Side-chain substitutions at the interface of an antibody Fv with CFEM1

The starting design is an antibody Fv that lies against a largely helical face of the CFEM domain of CFEM1, an effector of Marssonina brunnea f. sp. multigermtubi.

Target sequence: QSTAELAAQIPSCAQTCLATAITGAGCTAGDYACQCGTSQNTITASATPCVISACTSEEALNTQRTTSQICALVAAGSASSPSASSSASASASSSAS

Starting design: VH: QVQLVQSGAEVKKPGASVKVSCKASGYTFTKHSIEWVRQAPRQGLEWMGEIDPKYNSTRLNQKFKDRVTMTRDTSTSTVYMELSSLRSEDTAVYYCAREKRPGLIDYWGQGTLVTVSS VL: DIVMTQTPLSLSVTPGQPASISCRSSQSVRVFLFFNVLYWYLHKPGQPPQLLIYEISKRASGVPDRFSGSGSGTDFTLKISRVEAEDVGVYYCMQFDEDENTFGGGTKVEIK

This is the structural model for those sequences.
Amino acid sequence: QSTAELAAQIPSCAQTCLATAITGAGCTAGDYACQCGTSQNTITASATPCVISACTSEEALNTQRTTSQICALVAAGSASSPSASSSASASASSSAS
Amino acid sequence: QVQLVQSGAEVKKPGASVKVSCKASGYTFTKHSIEWVRQAPRQGLEWMGEIDPKYNSTRLNQKFKDRVTMTRDTSTSTVYMELSSLRSEDTAVYYCAREKRPGLIDYWGQGTLVTVSS
Amino acid sequence: DIVMTQTPLSLSVTPGQPASISCRSSQSVRVFLFFNVLYWYLHKPGQPPQLLIYEISKRASGVPDRFSGSGSGTDFTLKISRVEAEDVGVYYCMQFDEDENTFGGGTKVEIK
Repeated sequence: QSTAELAAQIPSCAQTCLATAITGAGCTAGDYACQCGTSQNTITASATPCVISACTSEEALNTQRTTSQICALVAAGSASSPSASSSASASASSSAS
Repeated sequence: QVQLVQSGAEVKKPGASVKVSCKASGYTFTKHSIEWVRQAPRQGLEWMGEIDPKYNSTRLNQKFKDRVTMTRDTSTSTVYMELSSLRSEDTAVYYCAREKRPGLIDYWGQGTLVTVSS
Repeated sequence: DIVMTQTPLSLSVTPGQPASISCRSSQSVRVFLFFNVLYWYLHKPGQPPQLLIYEISKRASGVPDRFSGSGSGTDFTLKISRVEAEDVGVYYCMQFDEDENTFGGGTKVEIK
């Protein structure tokens, strides 16, 4: 699954929480490298109380699982160093679409 | 106002099963998960699992996964915890408790003593 | 599996003196969104457990301000600024996690 497809699966109760936390940390929507990078802890700290207040346990855990999957994909893409493979180029061309 | 009323004490033999009920009142049953926590004599609290009555889904402690079943009946606002293949170390007080928010357990049942004796 | 380790196992306190209980998680926070969301419960003999602190540092309704929680990462602390006779019991930390909720082993607090 793509990061965009995973982001669309995030429960609606958490979407405002994450949007506010992402903007507050200085990231834009859809910039998962920013969100999963140095801003991740800031986003997590501000989003956690909002999500656990707005969502049921199942919705909160689905949000946590889905956001973790997004950041795992981001890490896998950045782990593809230029010396590793040309599949990093394929990832770059998918971001051009 | 919120109440969780559990079924009465049980005495069982090793190898049997026990099913403890927990009737909820004073709130919308499907809006909150119910936790099950037990305490054996002179031991600490042990989380057994939870059931979400809206989705009829569970999160279970791996220690009990093969022996515990949690169910609910929305028409009576009641959850059930069944523990099978009982052992003497399963002697404990079993609590049901309401989860107001993820991890926040605010109302507890009175506890049900289950004694497993040979 | 997460293990929550509490120290000390028991604590004997002169009334009016402070008490401090430590809770350590066996795993660092590795997931986006949820830091270890940590709770403190008090279990008095003959009563069900009662919530003291939720989300690391927030006091539950009716809990006196002499109770405070703090911590981050894997290390968490409950402090009682002035222990009173009614504070006797076993204190448990609990961690909310993706797979399981996990209680610590408990800390018995008694008056000497």

Residues are numbered sequentially along each chain, not by an antibody scheme. In CDR-L1, light-chain F32, L33 and F34 spread a hydrophobic patch over target residues that include T44, T48, I52 and Q64, while light-chain F96 rests against target L61. Heavy-chain Y55 and S57, in CDR-H2, hydrogen-bond to target E59 and E58 respectively, and CDR-H3 meets target I52, S53, T56 and S57.

All structures, and all verdicts on whether binding rises, falls or holds, come from computation rather than measurement. Each mutant is compared with its parent, the best design at that point.

(1) If the binder takes on light-chain V31E and I56V, its engagement with the target is predicted to be preserved. Light-chain V31 only grazes target Q64 and S68, whereas the glutamate makes a backbone hydrogen bond with target T44; position 56 has no lasting contact in either form. Losses elsewhere, including that of heavy-chain R59 with target L61, may offset the new bond. The parent is retained.

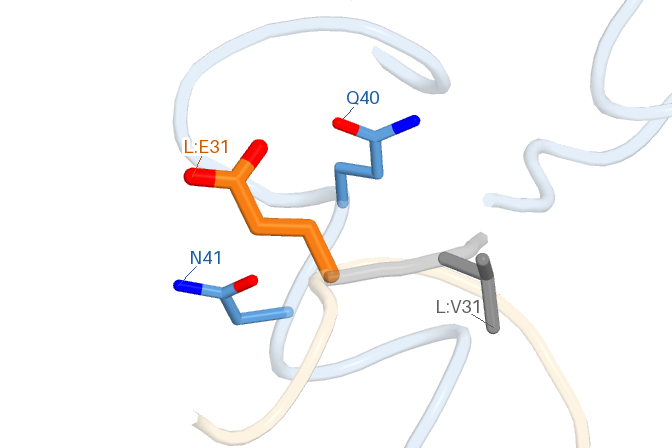
Light-chain V31E near target Q40 and N41, with the old binder laid onto the new pose, the old side chain in gray, the new in orange and target residues in blue. Throughout, dashed lines are the polar contacts of just the one model drawn; the text goes by what most predictions agree on, which may be fewer bonds.

(2) When heavy-chain S57Y is made, computed binding goes down. The parent's serine hydrogen-bonds to target E58, but the mutant cannot be placed reliably, so its contacts are unknown. A plausible inference is that the much longer tyrosine cannot put its hydroxyl where the serine does. The serine stays.

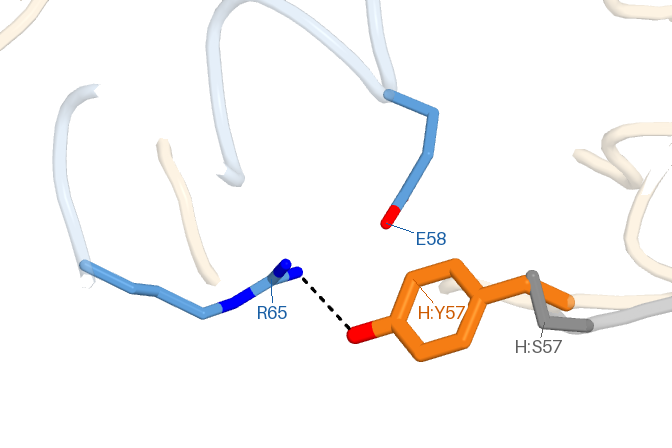
Heavy-chain S57Y with target E58 and R65, the old binder overlaid on the new pose.

(3) In predicted binding, light-chain L33Q with K58F leaves the binder on par with the parent. The glutamine keeps the leucine's backbone hydrogen bond to target T48 and lies against T44, but gives up contact with target A47, V51, T63 and Q64. Light-chain position 58 loses only a marginal contact with target P49. The pose shifts and light-chain F34 reaches target L18 and T63, perhaps in compensation. Neither substitution is kept.

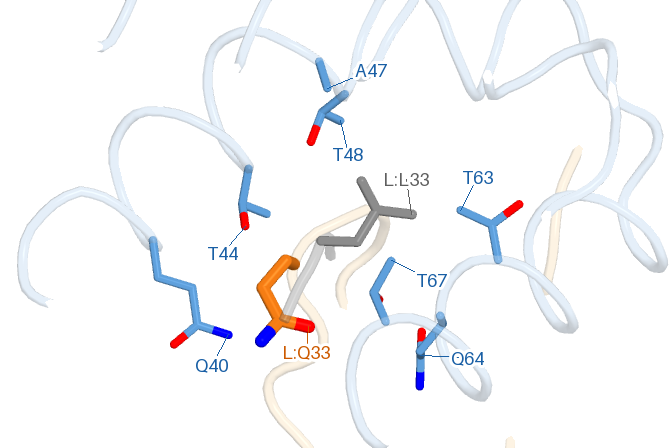
Light-chain L33Q among target T44, A47, T48, T63 and Q64.

(4) With light-chain F32Q, modelled affinity is maintained. The phenylalanine lies against target Q40, I43 and T67; in a shifted pose, the glutamine instead meets target Q64 and hydrogen-bonds to it. Heavy-chain D52 also gains a hydrogen bond to target T56. Polar contacts appear to replace aromatic packing at no net benefit, and the parent stands.

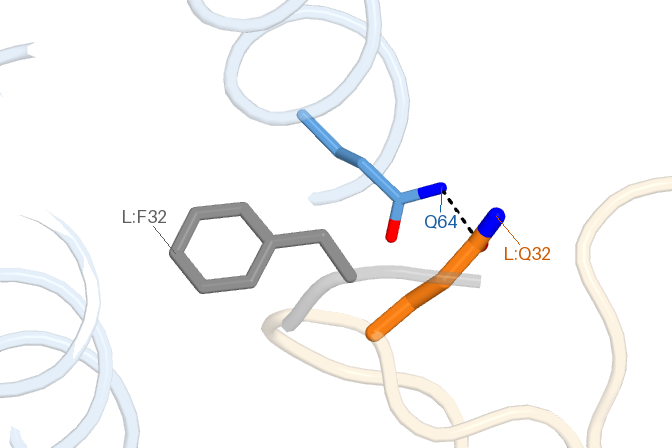
Light-chain F32Q beside target Q64, with the old binder superposed on the new pose.

(5) If the binder acquires heavy-chain R101F and light-chain F34L, its engagement is expected to be enhanced. The arginine leans on target S53, whereas the new phenylalanine covers target I52 and A60, nonpolar residues well suited to a ring. Light-chain F34 covers those same residues in the parent, but the leucine moves to target N41, T44 and A45 as the pose shifts. Heavy-chain K54 also gains target T56 and E59. The hydrophobic patch thus seems to pass from one chain to the other, although neither substitution can be credited alone. This mutant becomes the parent.

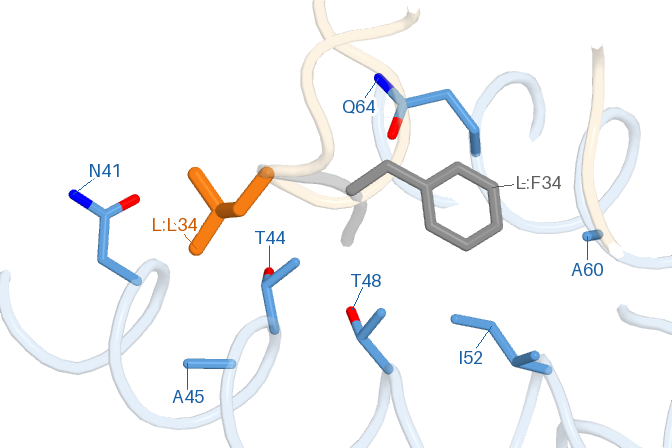
Light-chain F34L with target N41, T44, A45, I52 and A60.

(6) When light-chain V31N and F96W are introduced, predicted binding falls. Position 31 still only brushes target Q64, and the tryptophan, like the phenylalanine, sits against target L61. However, heavy-chain P102 loses target L61, and light-chain L33 loses its backbone hydrogen bond to target T48. The larger ring may crowd its neighbours, but the two substitutions are not separated here. Both are discarded.

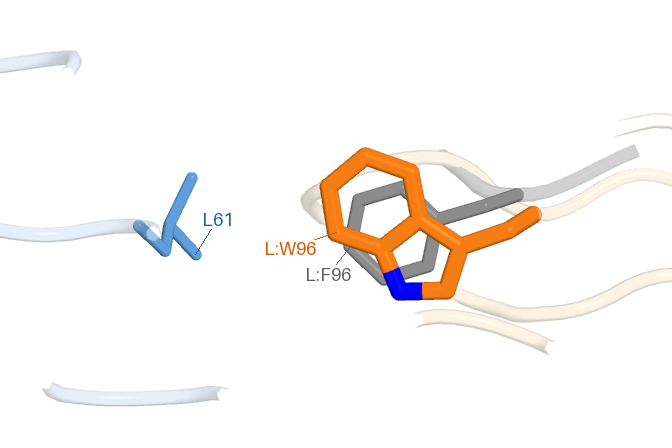
Light-chain F96W beside target L61.

(7) In terms of computed binding, light-chain F35L makes the binder comparable to the parent. The phenylalanine contacts target I52 and the leucine target T48, one helical turn away. Heavy-chain P102 and light-chain F96 release target L61 while light-chain E98 picks it up. Either hydrophobic side chain apparently serves along this helix, and the phenylalanine remains.

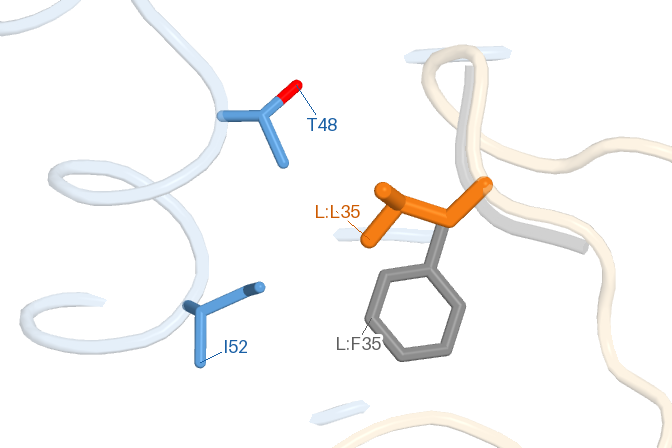
Light-chain F35L with target T48 and I52.

(8) With heavy-chain Y55R, predicted affinity is greatly worsened. The tyrosine both lies against target E59 and hydrogen-bonds to it, while the mutant has no dependable placement. Arginine might seem a natural partner for target E58 and E59, but the result suggests that complementary charge cannot replace a rigid ring bearing a hydroxyl. The parent is unchanged.

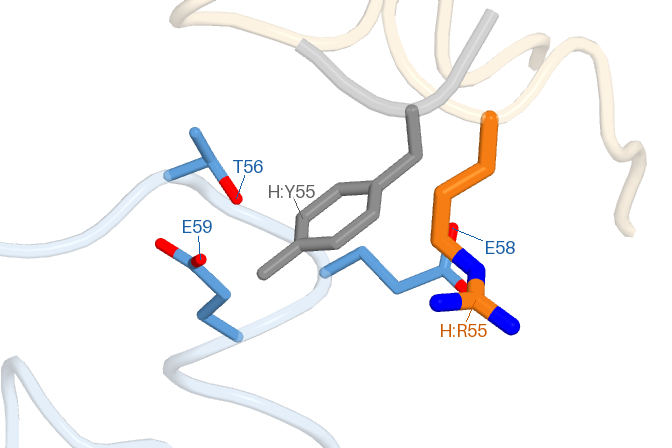
Heavy-chain Y55R near target T56, E58 and E59.

(9) If the binder takes on heavy-chain T30S and light-chain L33H, its engagement is expected to hold. Heavy-chain position 30 stays at the fringe of target T56. The histidine keeps the leucine's packing and backbone hydrogen bond with target Q64, but loses target T44, T48, V51 and A60. Light-chain L34 also turns toward target Q64, so the loop may compensate by regrouping there. Neither substitution is carried forward.

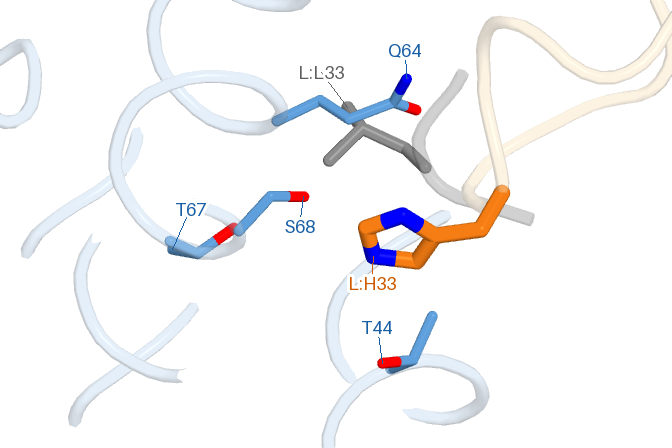
Light-chain L33H with target T44, Q64, T67 and S68, the old binder laid onto the new pose.

(10) When heavy-chain T30Y and light-chain L34H are made together, computed binding rises sharply. The tyrosine, like the threonine, scarcely reaches target T56, and the histidine meets the same target N41, T44 and A45 as the leucine. Light-chain L33 gains target T63, while a salt bridge between light-chain E98 and target R65 is lost. Histidine may suit its fairly polar patch better, but the contacts neither explain so large a gain nor show which substitution supplies it. Both pass into the new parent.

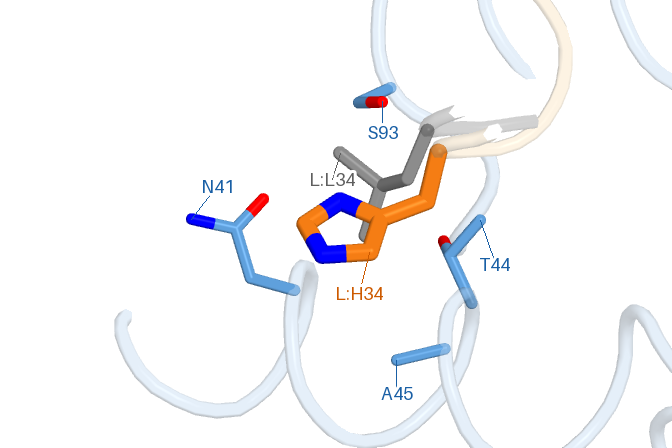
Light-chain L34H with target N41, T44, A45 and S93.

(11) In predicted binding, heavy-chain D52H with light-chain H34M makes the binder far inferior to the parent. The aspartate hydrogen-bonds to target T56, despite lying near the like-charged target E58, and light-chain H34 covers target N41, T44 and A45. The mutant's position on the target is too uncertain to assign contacts. Disruption of either site, or both, could be responsible, and the parent is kept.

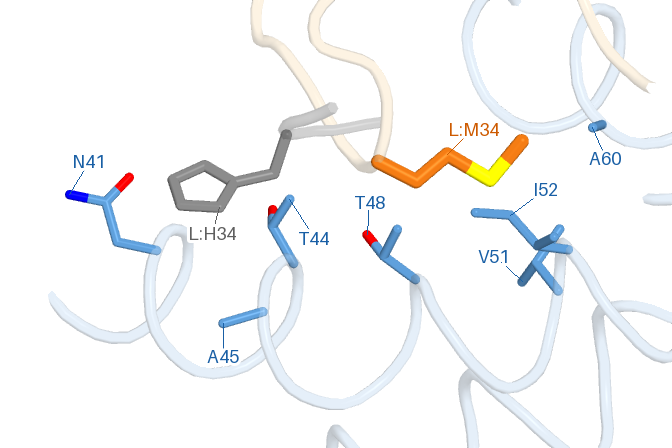
Light-chain H34M with target N41, T44, A45, T48 and I52.

(12) With light-chain F32I, modelled affinity is improved. In this parent the phenylalanine contacts target L61; the isoleucine holds that contact and adds target Q64, while heavy-chain F101 extends to target T48. A compact, branched side chain probably fits better between target L61 and Q64, which lie on successive helical turns. The substitution is carried forward.

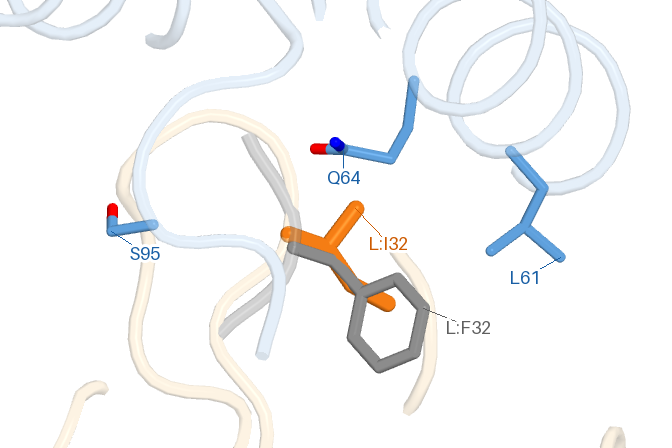
Light-chain F32I with target L61, Q64 and S95.

(13) If the binder adopts heavy-chain P102L, its engagement is predicted to be preserved. Both residues rest against target S57 and L61, and the leucine adds a backbone hydrogen bond to that serine, possibly through the amide hydrogen that proline lacks. Heavy-chain K31 gains contacts around target I52 to A54, but heavy-chain D52 loses its hold on target T56. The exchange appears even, and the proline stays.

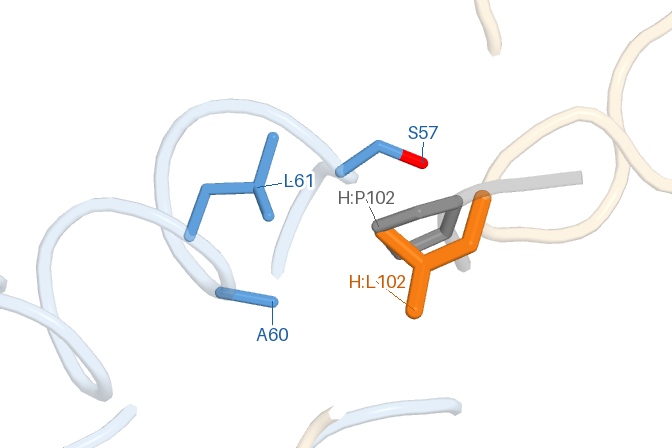
Heavy-chain P102L with target S57, A60 and L61.

(14) When heavy-chain Y55R and K100Y are combined, computed binding drops steeply. Position 100 contacts target I52 as either lysine or tyrosine. The arginine lies against target E58 without reproducing the hydrogen bond and packing of heavy-chain Y55 at target E59, and heavy-chain D52 parts from target T56. Since Y55R alone is very damaging in an earlier parent, it is the likelier cause. Neither substitution is retained.

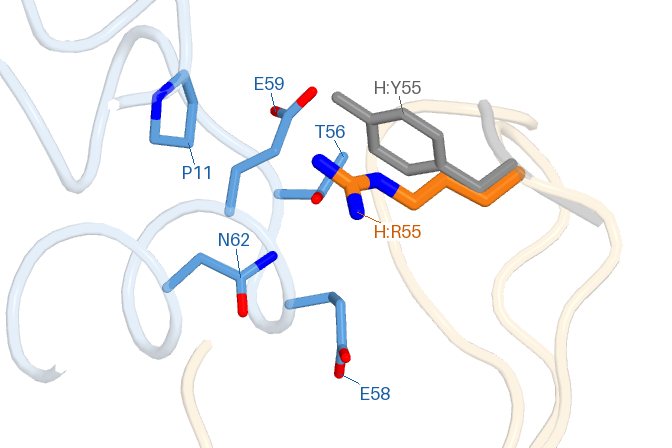
Heavy-chain Y55R with target T56, E58, E59 and N62.

(15) In terms of predicted binding, light-chain V31E makes the binder slightly superior to the parent. The valine contacts target S95, whereas the glutamate only skims target Q64, and light-chain L33 gains target V51. Any benefit is probably indirect and may depend on context, since the same substitution paired with light-chain I56V makes no clear difference to the starting design. This mutant becomes the parent.

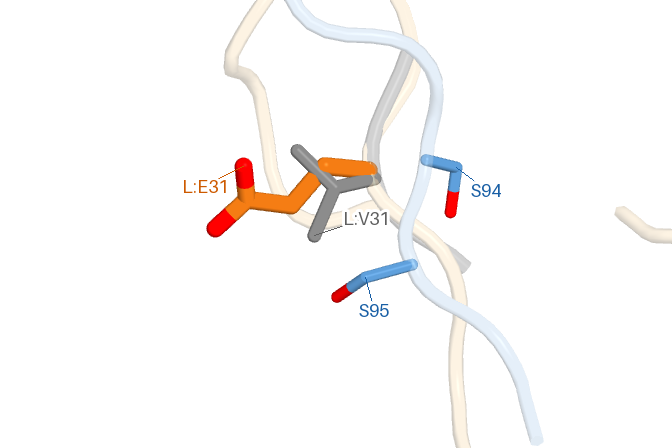
Light-chain V31E near target S94 and S95.

(16) With heavy-chain P102I, expected affinity is worsened. Like leucine at this position, isoleucine keeps the proline's contacts with target S57 and L61 and adds a backbone hydrogen bond to that serine. Heavy-chain D52 again loses target T56, and heavy-chain K54 loses its packing with target E59. The local contacts do not distinguish the two isomers, but branching next to the backbone may be harder for this loop to accommodate. The proline is kept.

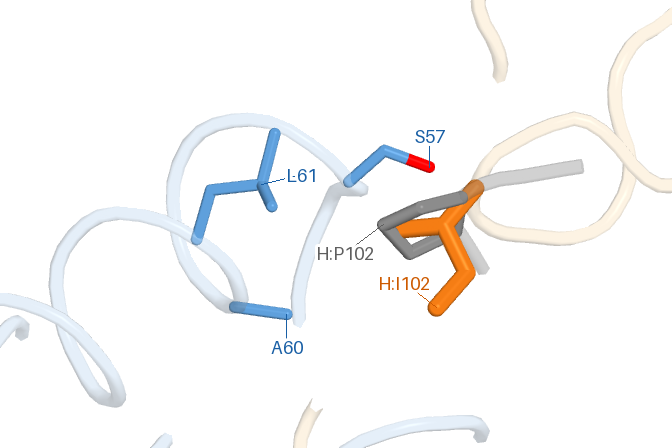
Heavy-chain P102I with target S57, A60 and L61.

(17) If the binder takes on heavy-chain L104I, its engagement is predicted to be severely impaired. The leucine makes only glancing contact with target I52, the isoleucine makes none that persists, and heavy-chain F101 loses target T48. These small changes do not account for so large an effect; the leucine may instead support the shape of CDR-H3. The parent is retained.

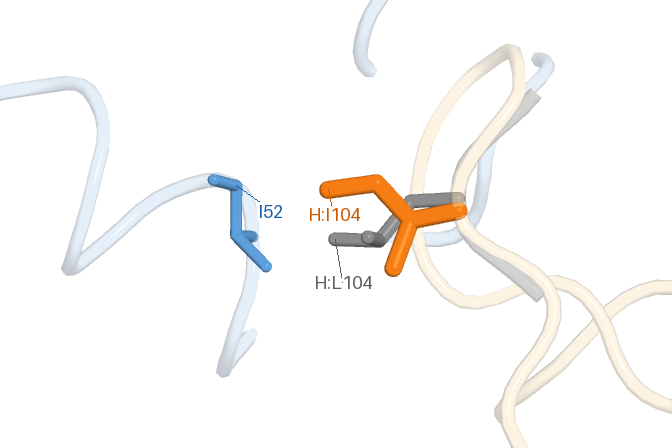
Heavy-chain L104I near target I52.

The best design overall is mutant 15, which carries heavy-chain T30Y and R101F with light-chain V31E, F32I and F34H. It is predicted to bind far better than the starting design, and its interface is modelled with confidence.

Final design: VH: QVQLVQSGAEVKKPGASVKVSCKASGYTFYKHSIEWVRQAPRQGLEWMGEIDPKYNSTRLNQKFKDRVTMTRDTSTSTVYMELSSLRSEDTAVYYCAREKFPGLIDYWGQGTLVTVSS VL: DIVMTQTPLSLSVTPGQPASISCRSSQSVREILHFNVLYWYLHKPGQPPQLLIYEISKRASGVPDRFSGSGSGTDFTLKISRVEAEDVGVYYCMQFDEDENTFGGGTKVEIK

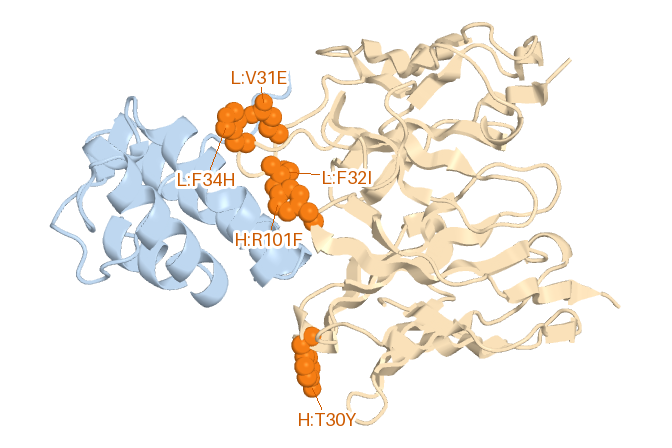
The whole final complex, with the target in pale blue, the binder in pale orange and side chains that differ from the start as orange spheres.

The predictions favor a binder that meets target T56 to E59 with well-placed hydrogen bonds. Heavy-chain D52 pairs with target T56, heavy-chain E99 with target S57, heavy-chain S57 with target E58, and heavy-chain Y55 with target E59, to which heavy-chain K54 adds a salt bridge. Beside this polar stretch, they favor hydrophobic cover for target T48, I52, A60 and L61, supplied by phenylalanines at heavy-chain 101 and light-chain 35 and 96, proline at heavy-chain 102 and isoleucine at light-chain 32. Light-chain L33 spans the two helices and makes backbone hydrogen bonds to target T48 and Q64, though polar replacements are tolerated in earlier parents. Histidine at light-chain 34 covers target N41, T44 and A45, its benefit seen only together with heavy-chain T30Y.

The predictions argue against arginine at heavy-chain 55, despite the acidic surface, against a bulky tyrosine at heavy-chain 57, and against isoleucine at heavy-chain 102 or 104. They also disfavor two pairs whose members remain unseparated: heavy-chain D52H with light-chain H34M, and light-chain V31N with F96W.